Engineer: The target is a DUF2383 domain-containing protein from Turicibacter.

Target sequence: MENNQEIIKELNKFLKGTKMGVDTFKQYEEKAQTPELKQELNKIISIFKAHEEKTAAAIKKLGGEADDSIGITGELASMFEKIKDIFVDTDQEVLERAIKAVNMGKDQGTKVLQTCKDLKADPFIIDRLTEILNDYETTSKALNKLSK

Starting minibinder: DEELARVEKESKRLFAELDAKMDEYVEIFGELVEILEEAEELDEETIEEIIEKLEALAELLKEIIVVLKEIAIRNALRRRLRREEARRRQ

Structure prediction before any mutation:
């Protein structure tokens, strides 16, 4: 049980990234012009919202609190993402940035999963993170299919 | 055509540069926040470090603004080229 506080800290880092991802993909959906891209982005938003709920539930199961705060540094990063989105101009750019964002989320989730494994997290936590990473892989493939 | 392809390639490079500079800004900003949160007393060395980080942030912000202006210019050019291409296809 001593490791649960560190696991909760790692899951909260991931939760904050997922929350930022939902906001980012909502903005990509607003910028997208073609119905096909909008539909795929809406699916991704729904998937990421489910990840947010699963991660928060996992934190609560460990006796922690889901922390919605991203801190002042996180707020700055979020503002910069909003500024970048103002300058995104084409569906190809939306798609390229969406692929990059999913890959960044996958990289973050992979690190969190490995840290949780190293801390010998409950198998429930490992399974939940593994499910989330599988969704990221499926999402990455779906987006790359649209770029062709 | 070749001009449109060049604009697309340069826009991709500019977004990558923007990402890198904004990430660096956030990193230095986070370091500054950490110093301010952890410092019990601000000796001269710590004050010098704070000033250096503020100077670096100011320079990065100027660079970010330049990249944003370049992206805006290329967006305007791309829109013009796409309108011209659409007219040719009619």

Analyst: All structures and binding outcomes here are computed, not measured.

Engineer: Binder L68 packs on target I83 and F87, N75 hydrogen-bonds to F87's backbone, and R78 pairs with D89 and E93. Do L68Q, N75A and R78A improve complementarity?

Analyst: No, predicted binding is far worse, with no reliable pose. Losing nonpolar packing and polar links together probably costs too much. The starting design remains the reference.

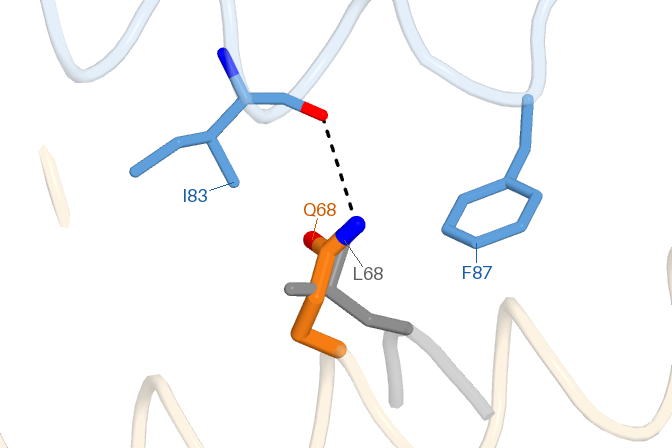
L68Q beside target I83 and F87, with old side chains gray, new ones orange and target residues blue. Each close-up shows one of several predicted models, with close polar atoms joined by dashes; some don't hold up in repeat predictions, and the text doesn't count them.

Engineer: Binder F15 rests on target F87 and V88, L18 on K84, and D19 pairs with K84, R97 and K100. What do F15I, L18I and D19K do?

Analyst: They severely impair predicted binding, leaving no dependable pose. Lysine facing three positive residues is a plausible culprit.

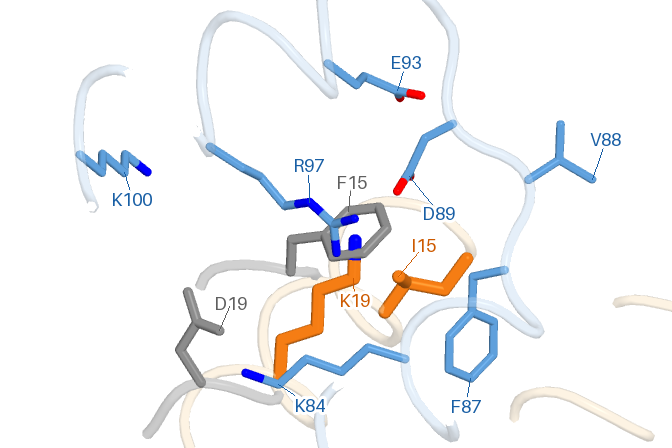
D19K and F15I near target K84, F87, R97 and K100.

Engineer: Binder L18 touches target K84, Y25 covers L76 and F80, and G30 grazes T73. Do L18H, Y25V and G30L favour complex formation?

Analyst: It is strongly disfavoured in the prediction, and placement is uncertain. Valine may be too short to cover that nonpolar patch.

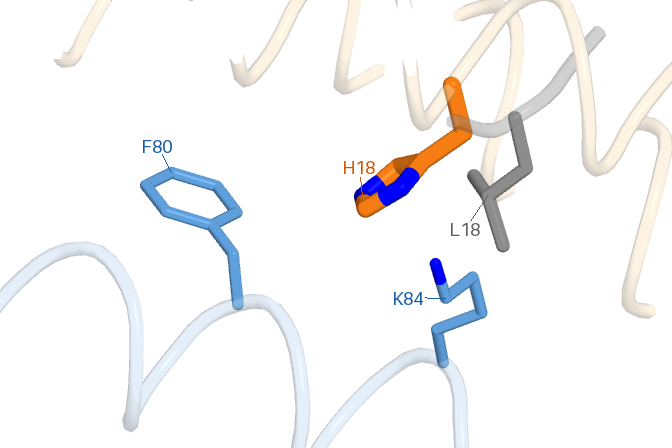
L18H near target F80 and K84.

Engineer: Binder F15 and A72 meet target F87, and L18 meets K84. With F15L, L18F and A72L, is binding tighter, looser or the same?

Analyst: Much looser, as modelled. F18 adds target I83, but L15 loses V88 and binder N75 loses its backbone hydrogen bond. The redistributed bulk may fit poorly.

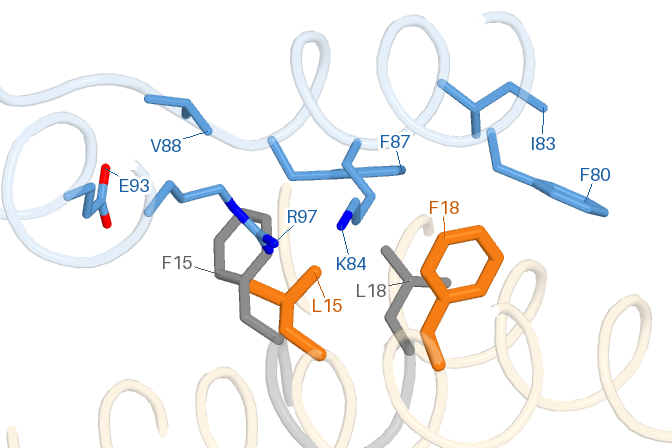
F15L and L18F near target I83, K84, F87 and V88.

Engineer: Binder L18 lies against target K84, and R79 pairs with D89. Are L18Y and R79I an upgrade or a downgrade?

Analyst: A large predicted downgrade, without a credible pose. Isoleucine cannot form the salt bridge, and tyrosine may crowd the interface.

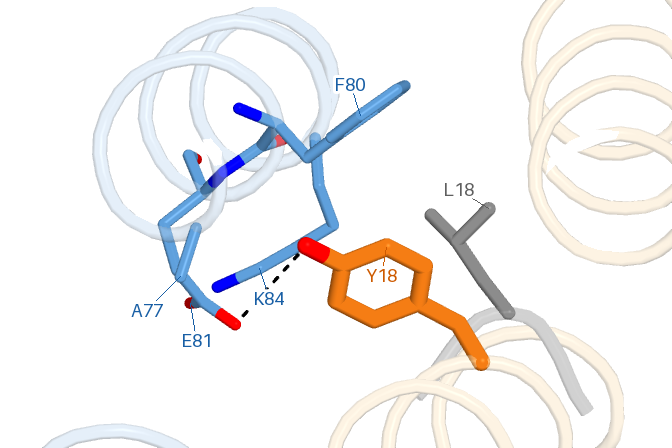
L18Y near target F80, E81 and K84.

Engineer: Binder L18 and D19 share target K84, while A72 touches F87. Do L18K, D19I and A72L improve the fit?

Analyst: No, computed binding worsens greatly and the pose moves. K18 and L72 make no lasting contact. I19 only packs on K84, so the lost charge pairing probably matters.

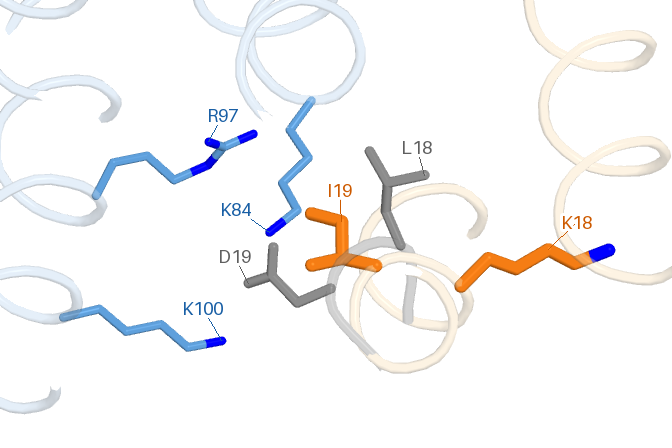
D19I and L18K near target K84, R97 and K100.

Engineer: Binder F15 covers target F87 and V88, and M22 covers F80 and K84. What do F15E and M22Y do?

Analyst: They sharply impair predicted binding, and no convincing pose emerges. Glutamate may suit that nonpolar surface poorly, and tyrosine lacks methionine's flexibility.

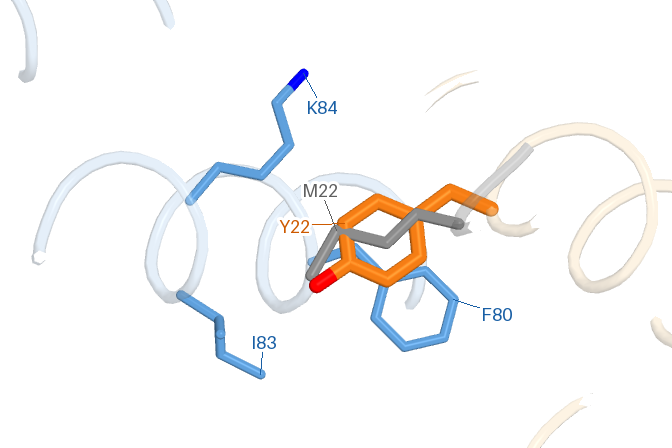
M22Y near target F80, I83 and K84.

Engineer: Binder G30 skims target T73, and I71 packs on F87. Do G30T and I71D favour the complex?

Analyst: It is disfavoured in the model. T30 stays marginal and D71 still meets F87, but binder A72 loses that ring. A carboxylate there may be costly to shield from water.

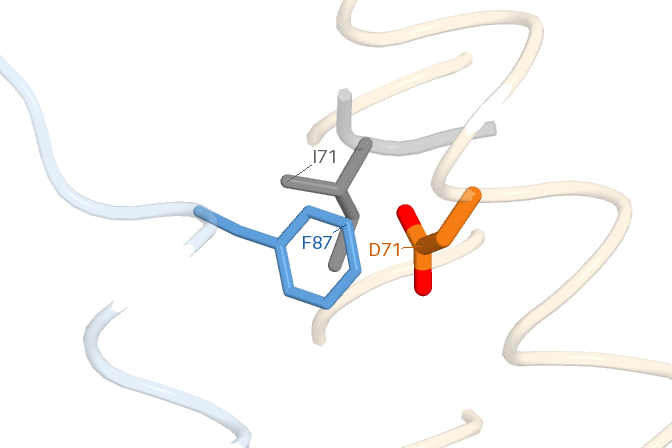
I71D beside target F87.

Engineer: Binder F15 and L68 both contact target F87, with L68 also reaching I83. What is the verdict on F15K and L68I?

Analyst: Looser, by prediction. K15 hydrogen-bonds to F87's backbone and pairs with target E93, but loses V88, while I68 loses I83. The polar gains apparently cannot replace that packing.

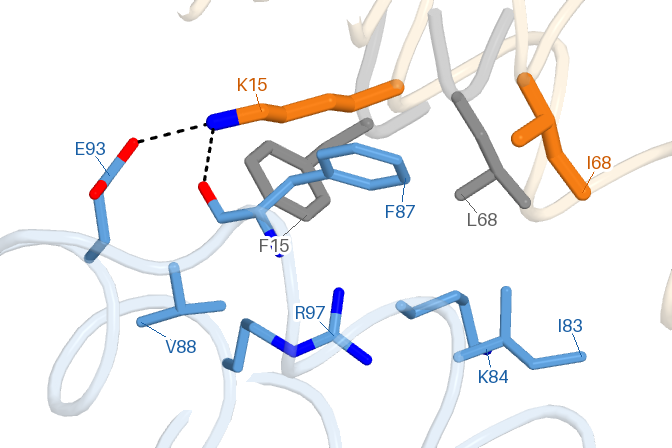
F15K and L68I near target I83, F87, V88 and E93.

Engineer: Binder L68 spans target I83 and F87, A72 touches F87, and R79 pairs with D89. Are L68M, A72L and R79H an upgrade or a downgrade?

Analyst: A predicted downgrade. M68 and L72 meet F87, but M68 misses I83, and H79 trades the salt bridge for a hydrogen bond. Either loss could contribute.

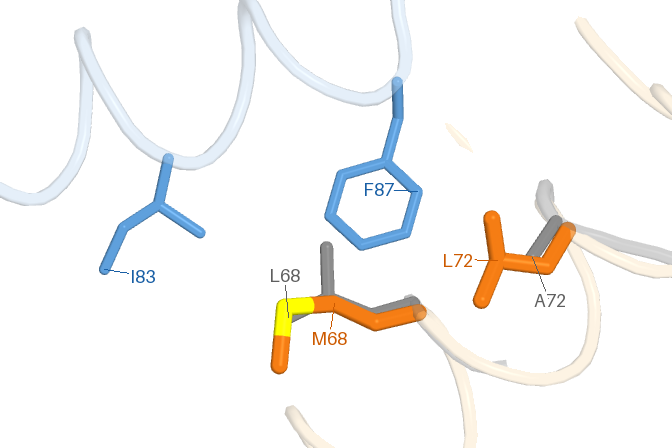
L68M and A72L near target I83 and F87.

Engineer: Binder S11 and G30 only brush target E93 and T73, respectively. Do S11P and G30D improve complementarity?

Analyst: No, predicted binding is about unchanged. D30 hydrogen-bonds to T73 and P11 stays peripheral. Perhaps that bond adds little, or proline's helix strain offsets it.

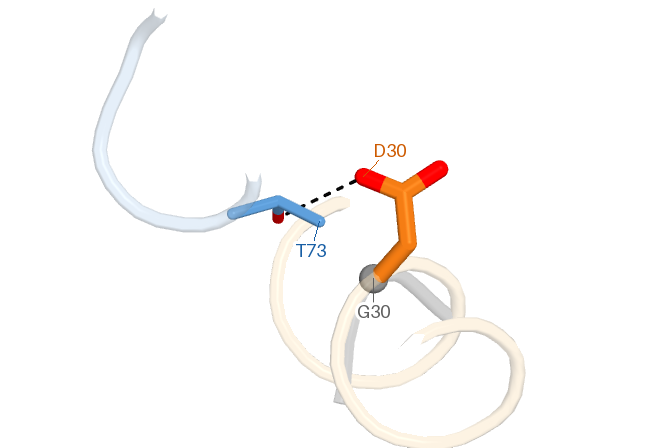
G30D beside target T73.

Engineer: Binder V26 sits on target L76, A77 and F80, while L77 has no stable contact. What do V26I and L77A do?

Analyst: They leave expected binding much the same, so neither is kept. I26 retains the same partners, suggesting room for an extra carbon, and binder A77 makes no lasting contact.

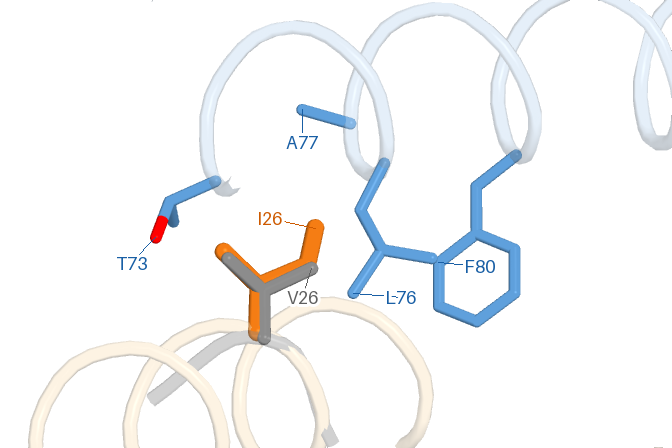
V26I near target L76, A77 and F80.

Engineer: Binder D19 and R78 form salt bridges, and V26 occupies that nonpolar patch. Do D19V, V26Y and R78S favour the complex?

Analyst: It is heavily disfavoured in the model. V19 merely packs on target K84, and S78 disengages. Y26 leaves target L76 and F80 for M20 and T73, probably because it is too large.

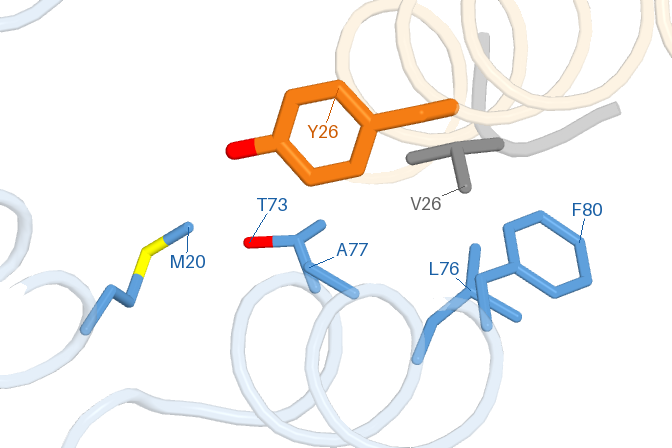
V26Y near target M20, T73, L76, A77 and F80.

Engineer: Binder V26 meets target F80, L68 meets I83 and F87, and R79 pairs with D89. Are V26L, L68F and R79L tighter or looser?

Analyst: Looser, as computed. L26 keeps its partners and F68 adds target I86, but L79 hardly reaches D89. Binder R82 takes over that pairing, yet D19's bridge to target R97 and N75's backbone bond disappear, possibly outweighing the gains.

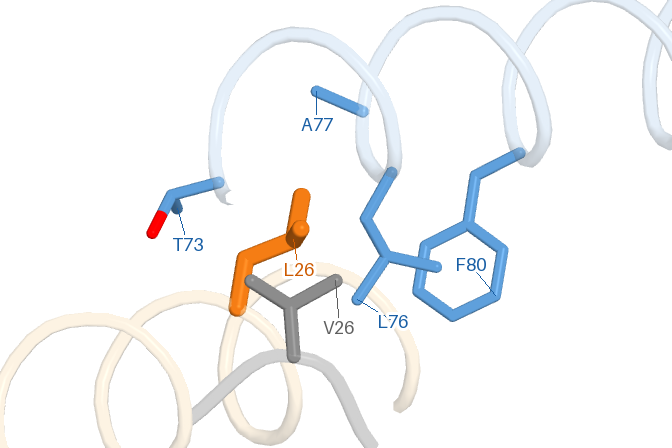
V26L near target L76, A77 and F80.

Engineer: Binder F15 lies on target F87 and V88, and G30 grazes T73. Are F15L and G30L an upgrade or a downgrade?

Analyst: A steep predicted downgrade. L30 remains marginal, while L15 leaves both partners for target E93. Uncovering F87 seems the likelier cause.

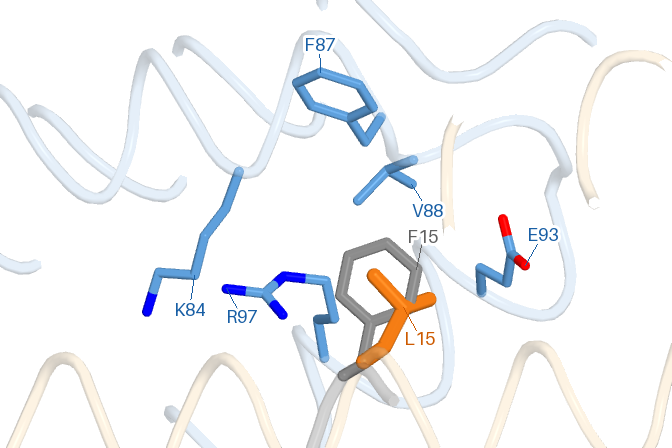
F15L near target F87, V88 and E93.

Engineer: Binder F15 and I71 contact target F87, and L18 contacts K84. Do F15Y, L18A and I71V improve the fit?

Analyst: No, modelled binding worsens. Y15 and V71 keep F87, but binder L68 loses it, Y15 loses V88 and A18 disengages. Thinner packing may explain the decline.

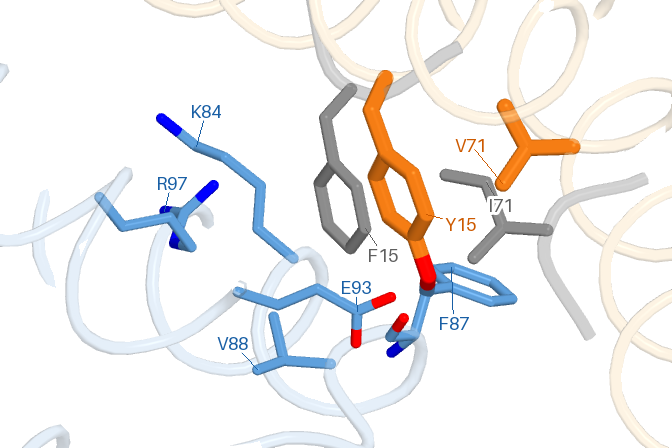
F15Y and I71V near target F87 and V88.

Engineer: Binder I71 packs on target F87, while N75 bonds to its backbone and touches D89. What do I71Q and N75L do?

Analyst: They enhance predicted binding, and this variant becomes the reference. Both residues pack on F87, and L75 also touches D89, although binder R78 loses its bridge there. Leucine may cover the ring better, and glutamine offers a neutral contact, but neither swap is isolated.

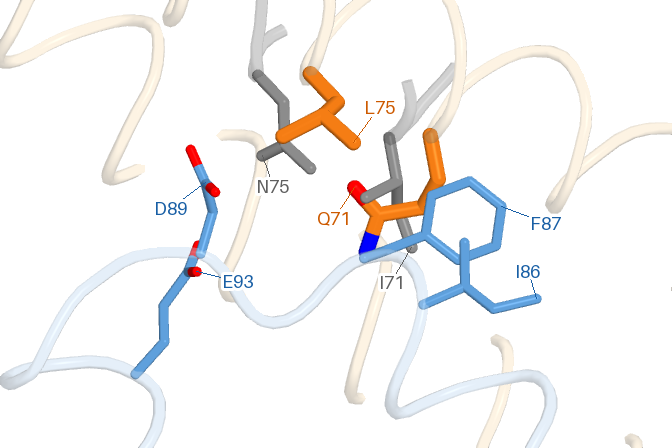
N75L and I71Q near target F87 and D89.

Engineer: In this reference, binder F15 contacts target K84, F87, V88, E93 and R97. A20 has no lasting partner, and Y25 covers L76 and F80. Do F15M, A20E and Y25F favour the complex?

Analyst: It is favoured in the prediction, so all three are kept. M15 retains K84, F87 and R97, F25 keeps its partners, and E20 makes no stable contact. Binder R78 gains a bond to F87's backbone and R82 pairs with target E93, while S11 and R74 lose polar links. Methionine's flexibility or dropping tyrosine's hydroxyl could help, but the contacts don't settle it.

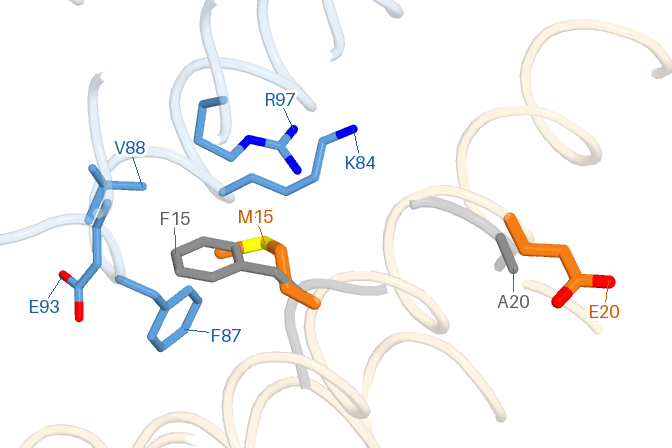
F15M and A20E, with target K84, F87 and R97.

Engineer: Which design is best overall?

Analyst: That one, with a confidently predicted interface. It carries F15M, A20E, Y25F, I71Q and N75L.

Final sequence: DEELARVEKESKRLMAELDEKMDEFVEIFGELVEILEEAEELDEETIEEIIEKLEALAELLKEIIVVLKEQAIRLALRRRLRREEARRRQ

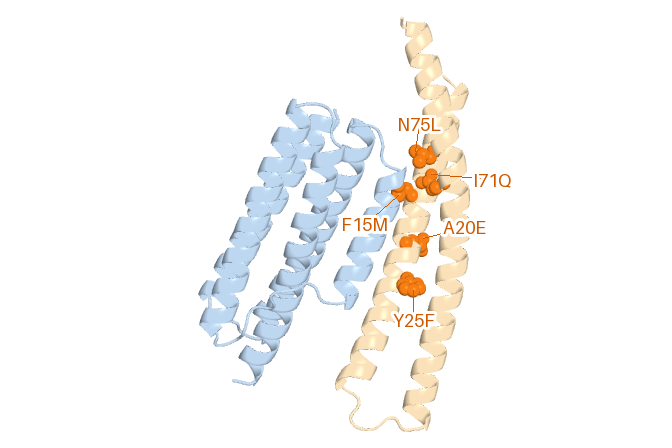
The final complex, with the target pale blue, the binder pale orange and changed side chains as orange spheres.

Engineer: What does this target want from a binder?

Analyst: The predictions favour nonpolar coverage along the target's helical face from I72 to F87. Binder M22, F25, V26, F29 and V33 cover the stretch from I72 to K84, with valine or isoleucine fitting at 26. Binder M15, L68, Q71 and L75 surround target F87, with methionine or phenylalanine preferred at 15. Leucine at 18 rests on target K84, and every variant replacing it fares worse.

They also favour matched charges: an acid at binder 19 facing target K84 and R97, and arginines at 78, 79 and 82 facing D89 and E93. They argue against removing those pairings, putting charges at 15 or 71, shrinking 25, or placing tyrosine at 22 or 26. Since the swaps all come in groups, each single-position preference remains an inference.